Scientist: The target is a bacterial DNA-binding helix-turn-helix protein: MEQELIFKNRIRMWRAEKRISQGELAELVGVSRQTISSIENLQFCPSARLALLICVALEKSFEEVFYFDLEQSLSNKRKTKLLLEEQKE

The starting binder is a nanobody: QVQLQESGGGLVQAGGSLRLSCAASGSISGIINMGWYRQAPGKEREFVAAIDDDGDTDYADSVKGRFTISRDNAKNTVYLQMNSLKPEDTAVYYCAVTRLRRGLTRYWGQGTQVTVSS

Structure prediction before any mutation:
């Protein structure tokens, strides 16, 4: 059984520190503002290349920007197990 | 450091086509993406299209299916083929590139006027 890891980012936080907009970050890394918004809102997982470019633009390491939320991921695994047990009947 | 020269703008009737070119010169090592932006009078500059060094592209929704971006890496030149032009495409079109060394630096061209008459 495959579980879903919760992949999150701190792009909004680091953009605020640098005082740049989604549009300004998008220009730096060569994508649309909508692409940056989708990544921030966890609606799109960027390629490794784009993720690294975002980190370079923010002047942060990969781990400072992107991470797995292990507590929420474990909570979601427990929730999925309960839903599967409900379907057994 | 990086100089950008746009060309190919002009006046065209609605439904027509234009091809923009942008040649990069100077300190061109490490250019990782090239793209086009546009600014109509009284409006903010908006993203049009971009292409990276692997050839992957991104487009604004308003131009998808009508505009095609391409690049010639040997010439350090990016192109924008604009088909089915509409009056709302009228703007100054700017070439831009991002160069990666220790960080990202954005370079902009001076712009080329595109005017689409009805």

Where do they meet?

Colleague: At the target's helical residues E27, L28, V29, Q34, T35, R49, L53, V56 and A57, and its loop residues G30, V31, S32 and S47. Numbering is sequential along each chain, not by an antibody scheme. All structures and binding effects here are computed, not measured.

Scientist: Taking each variant against the best design so far, what do R102Y and G103I do in the nanobody's CDR3?

Colleague: They are predicted to be deleterious. The original residues only graze target V56, and the variant has no reliable pose to explain the loss.

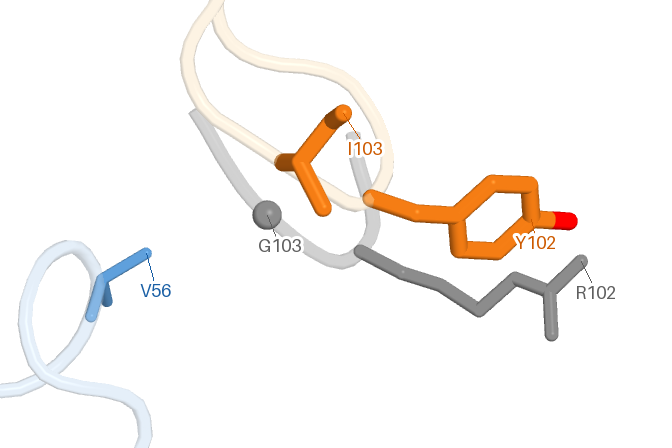
R102Y and G103I near target V56, with old side chains gray, new ones orange and target residues blue. Dashes in these pictures mark polar contacts in a single prediction; only those that persist from model to model count as bonds in the text.

Scientist: And L104F, in the same loop?

Colleague: The modelled interface improves, so F104 is kept. Like leucine, it rests on target L28, V56 and A57, but its larger ring probably covers this hydrophobic patch better. Binder L100 also gains contact with V56.

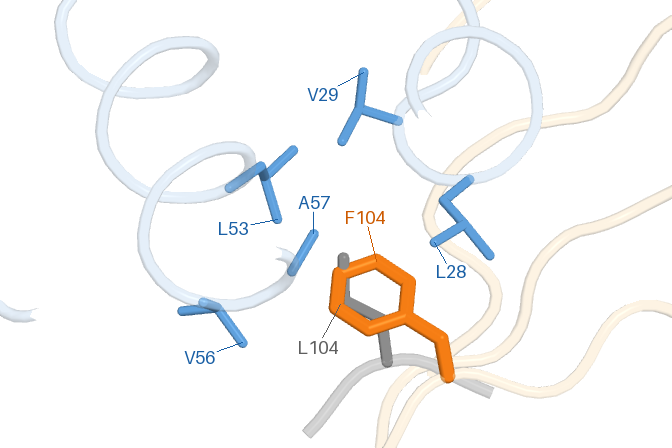
L104F beside target L28, V56 and A57.

Scientist: What about D58L in CDR2 with R106K in CDR3?

Colleague: The pair is predicted to be very damaging, with no dependable pose. D58 hydrogen-bonds to target S32 and T35, which a leucine side chain cannot do, while R106 bonds to target E27's backbone. Either mutation could be responsible.

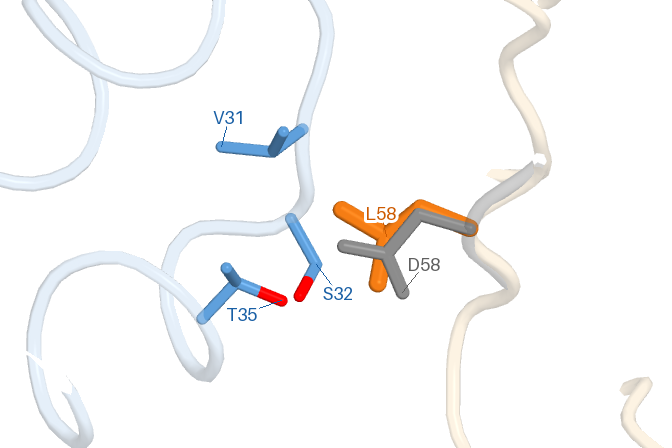
D58L laid onto the earlier pose, near target V31, S32 and T35.

Scientist: How do N33W in CDR1 and D52H in CDR2 fare?

Colleague: They are predicted to boost binding greatly, and both carry forward. W33 keeps asparagine's hydrogen bond to target L28's backbone, adds one to E27's, and lies against target V29 and G30. D52 had no stable contact in the preceding design, whereas H52 bonds to target R49 and the backbone of V29 and G30. Both rings can combine packing with hydrogen bonding, which may suit this exposed backbone.

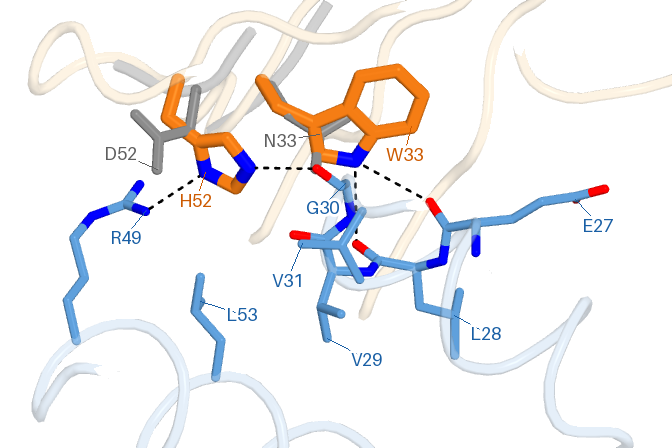
N33W and D52H beside target E27 through V31 and R49.

Scientist: What happens with I32E in CDR1 and D58E?

Colleague: The modelled interface deteriorates sharply, leaving no trustworthy pose. I32E puts charge where isoleucine touches target L53, and glutamate may be too long for D58's bonds to target S32 and T35. Their effects cannot be separated.

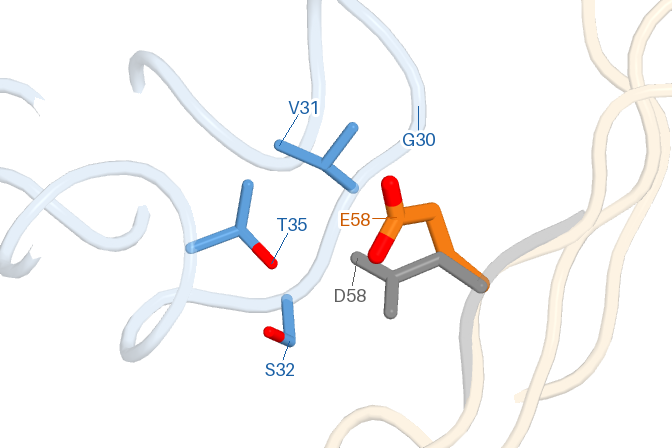
D58E laid onto the earlier pose, near target V31, S32 and T35.

Scientist: And G103R in CDR3?

Colleague: It is predicted to be neutral and is not kept. Neither residue makes lasting contact with the target.

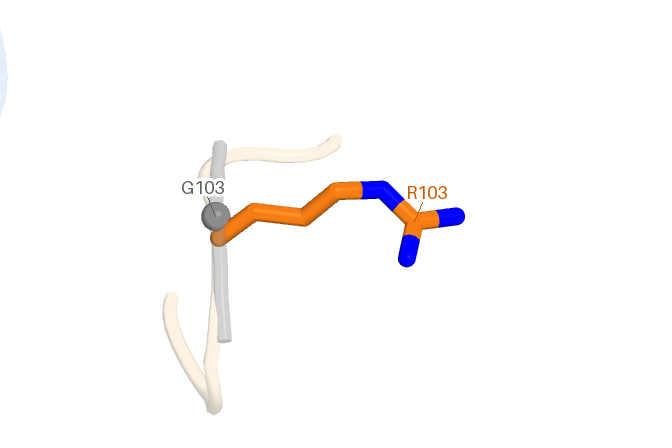
G103R, with no target residue close enough to draw.

Scientist: What about R99Q, also in CDR3?

Colleague: It is predicted to be tolerated, without displacing the best design so far. Neither side chain steadily engages the target, so this charge appears dispensable.

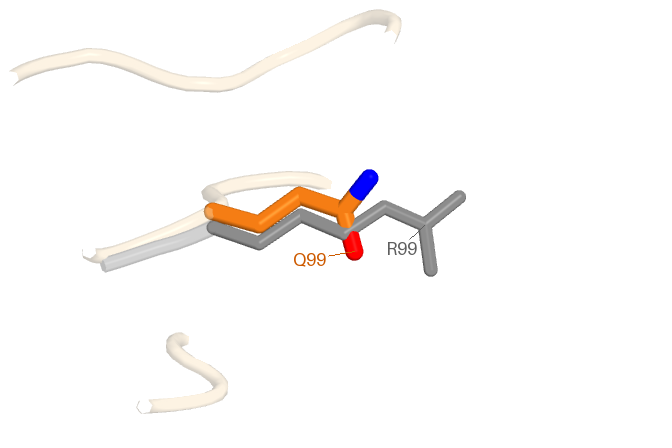
R99Q, with no target residue near enough to show.

Scientist: How does I32W do?

Colleague: It is expected to be a much weaker binder. Tryptophan still touches target L53, but position 32 loses its backbone hydrogen bond to target R49, and binder H52 loses R49 too. The bulky ring may disturb that arrangement.

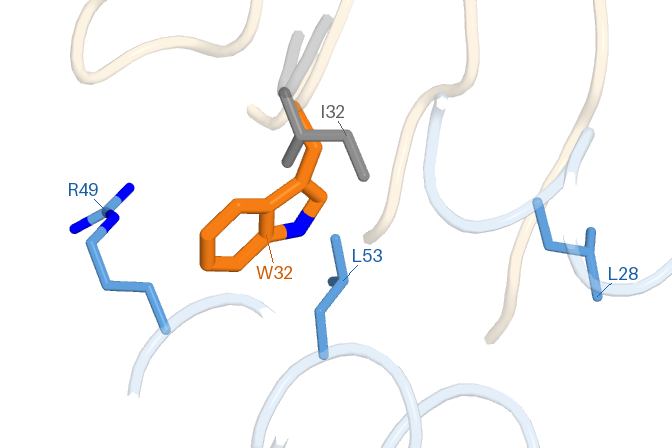
I32W beside target L28, R49 and L53.

Scientist: And I32L with D54L, in CDR2?

Colleague: Together they are predicted to diminish binding markedly. L32 retains target L53 but loses the backbone bond to R49, while L54 touches R49 without aspartate's salt bridge. The echo of I32W suggests that isoleucine's shape matters, though this pair cannot prove it.

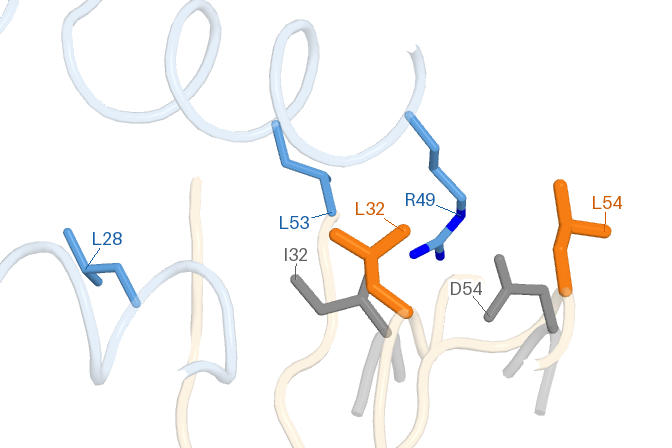
I32L and D54L near target L28, R49 and L53.

Scientist: What about G30N, in the nanobody's own CDR1?

Colleague: It is predicted to be neutral, so glycine stays. Neither residue holds a target contact, and a few contacts lost elsewhere carry no apparent cost.

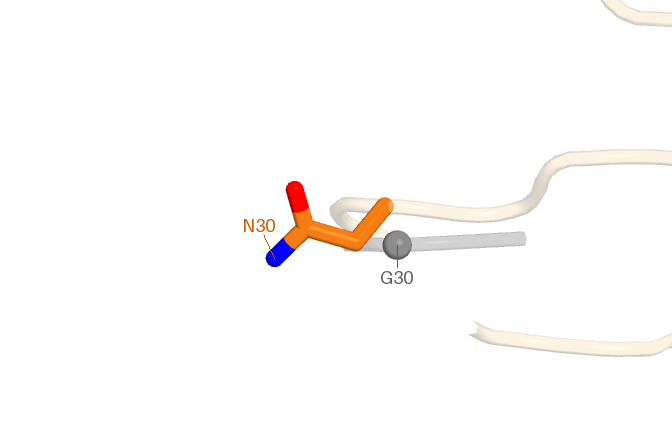
Binder G30N, with no target residue within drawing range.

Scientist: What do D53E in CDR2 and T98P in CDR3 do?

Colleague: They are predicted to be strongly deleterious, and the pose becomes uncertain. D53 forms a salt bridge with target R49, while T98 bonds to target E27's backbone and touches L28. Glutamate's extra length or proline's rigidity might disrupt the fit.

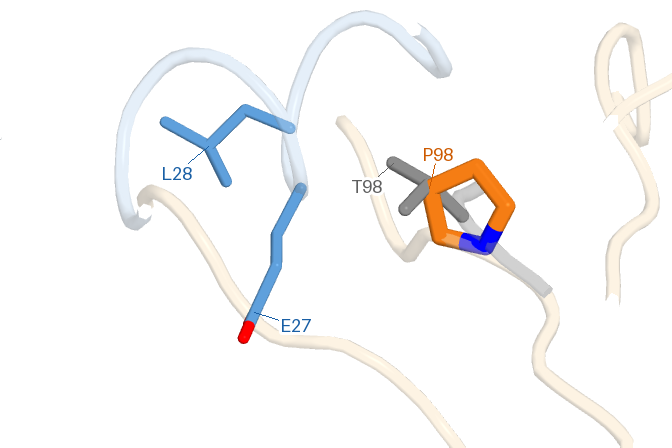
T98P laid onto the earlier pose, near target E27 and L28.

Scientist: And D54V with T98M?

Colleague: This pair is predicted to be beneficial and joins the best design so far. V54 gives up the salt bridge but still packs against target R49. M98 trades a hydrogen bond to target E27's backbone for packing on E27 as well as L28. Nonpolar contact with the carbon stems of these charged residues may compensate, though neither mutation can be credited alone.

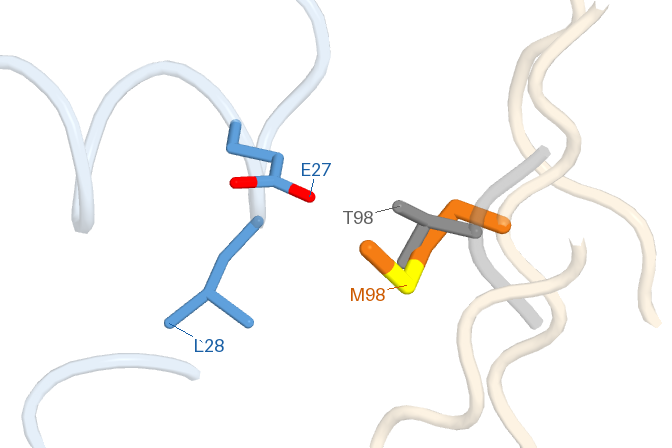
T98M beside target E27 and L28.

Scientist: What about D58Q with F104I?

Colleague: The modelled interface deteriorates severely, with no convincing pose. Glutamine alters the length and charge of the residue bonding to target S32 and T35, while isoleucine removes the ring over target L28, V56 and A57. Either could matter.

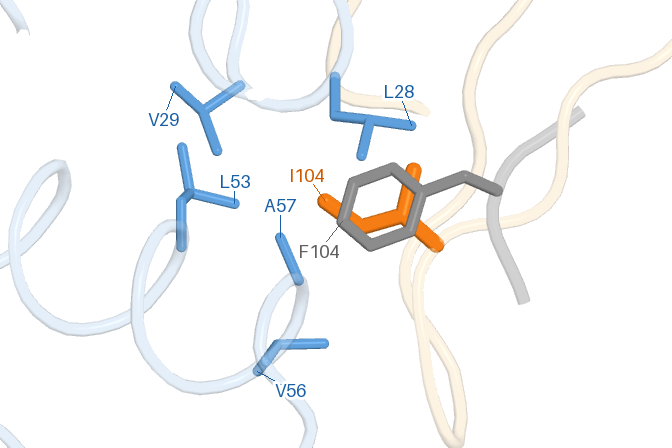
F104I near target L28, V56 and A57.

Scientist: What if W33N restores the starting residue?

Colleague: That is predicted to be highly damaging. Asparagine only brushes the target, losing tryptophan's bonds to the backbone of E27 and L28, and binder H52 loses its bond to target V29. This single mutation isolates W33's importance.

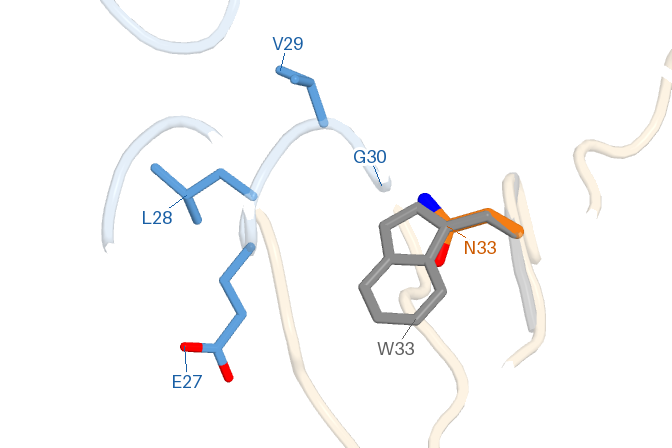
W33N beside target E27, L28, V29 and G30.

Scientist: And V54F with F104L?

Colleague: The variant is expected to be a weaker binder. F54 scarcely reaches target R49, which valine packed against. L104 still meets target L28, V56 and A57, but the earlier comparison favored phenylalanine, so both mutations may contribute.

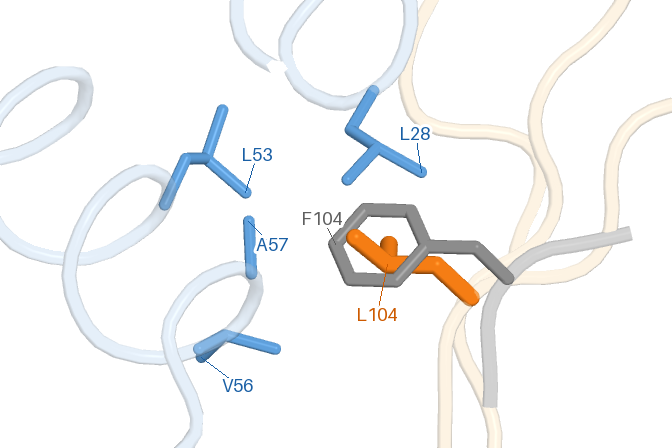
F104L near target L28, V56 and A57.

Scientist: How does W33N fare alongside M98N?

Colleague: The two are predicted to diminish binding substantially. N33 bonds to target L28's backbone and N98 to E27's, but neither packs on E27 as its predecessor did, and binder I32 loses its bond to target R49. Small polar residues apparently cannot make up for the missing tryptophan.

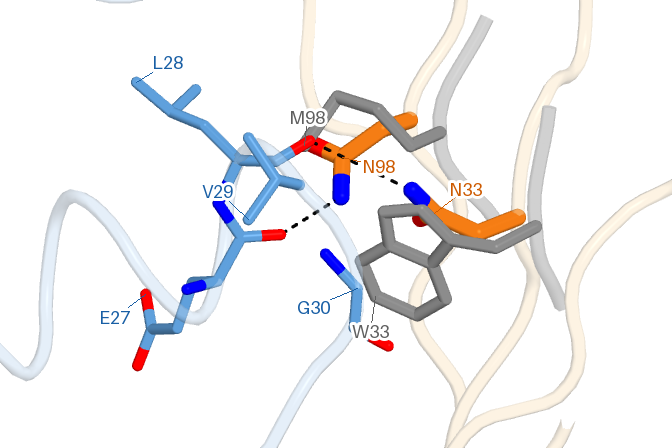
W33N and M98N beside target E27 through G30.

Scientist: What about V54I with R106P?

Colleague: They are predicted to be tolerated, with no gain, and are not kept. I54 packs on target R49 as valine does. P106 loses arginine's salt bridge and packing with target E27, while framework W108 moves into contact with E27. That salt bridge therefore seems replaceable.

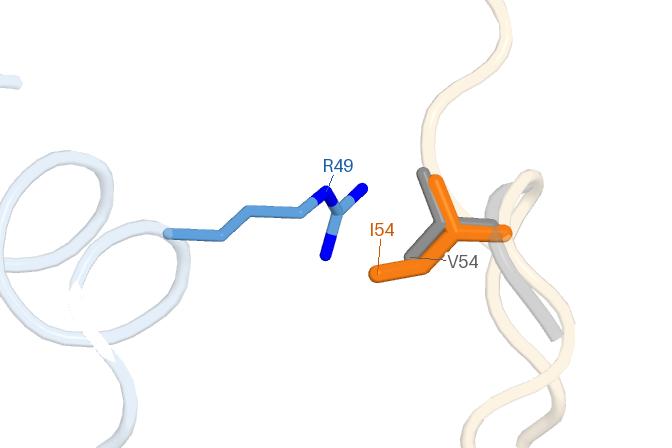
V54I beside target R49.

Scientist: And A50L in CDR2?

Colleague: It is predicted to be deleterious. Both residues touch target G30, but with leucine, binder F47 loses target V31 and binder I32 loses its bond to R49. The larger side chain probably crowds a close fit.

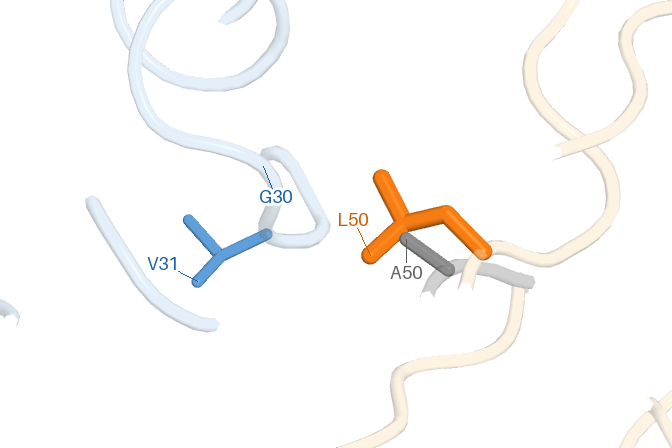
A50L beside target G30 and V31.

Scientist: Which design comes out best overall?

Colleague: The one carrying N33W, D52H, D54V, T98M and L104F. It has a confidently modelled interface and is expected to be a far stronger binder than the start: QVQLQESGGGLVQAGGSLRLSCAASGSISGIIWMGWYRQAPGKEREFVAAIHDVGDTDYADSVKGRFTISRDNAKNTVYLQMNSLKPEDTAVYYCAVMRLRRGFTRYWGQGTQVTVSS

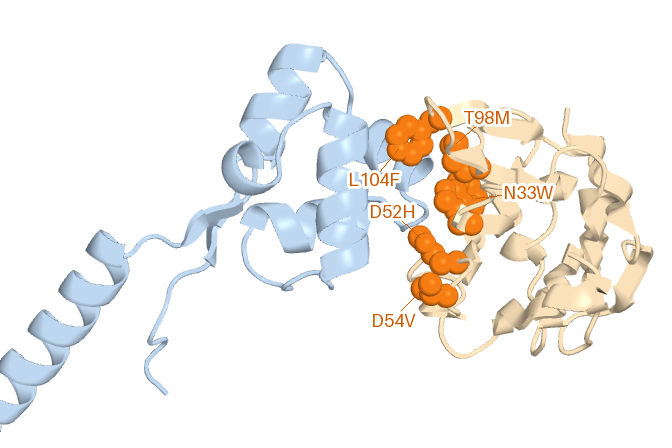
The final complex, with the target pale blue, the binder pale orange and changed side chains as orange spheres.

Scientist: So what does this target want from a binder?

Colleague: The predictions favor hydrogen-bonding rings, binder W33 and H52, along the target backbone from E27 to G30, with the clearest evidence for W33. They favor aromatic F104 over the target's L28, V56 and A57 patch, and nonpolar M98 against E27 and L28. Around target R49, they favor I32 for its backbone bond, D53 for its salt bridge, and valine or isoleucine at binder position 54. Short, acidic D58 appears to suit target S32 and T35, although it and D53 change only in paired mutations.

They argue against added bulk at binder positions 32 and 50, or going back to asparagine at 33 or leucine at 104. Binder positions 30, 99 and 103 make no steady contact, and the single mutations there offer no predicted gain.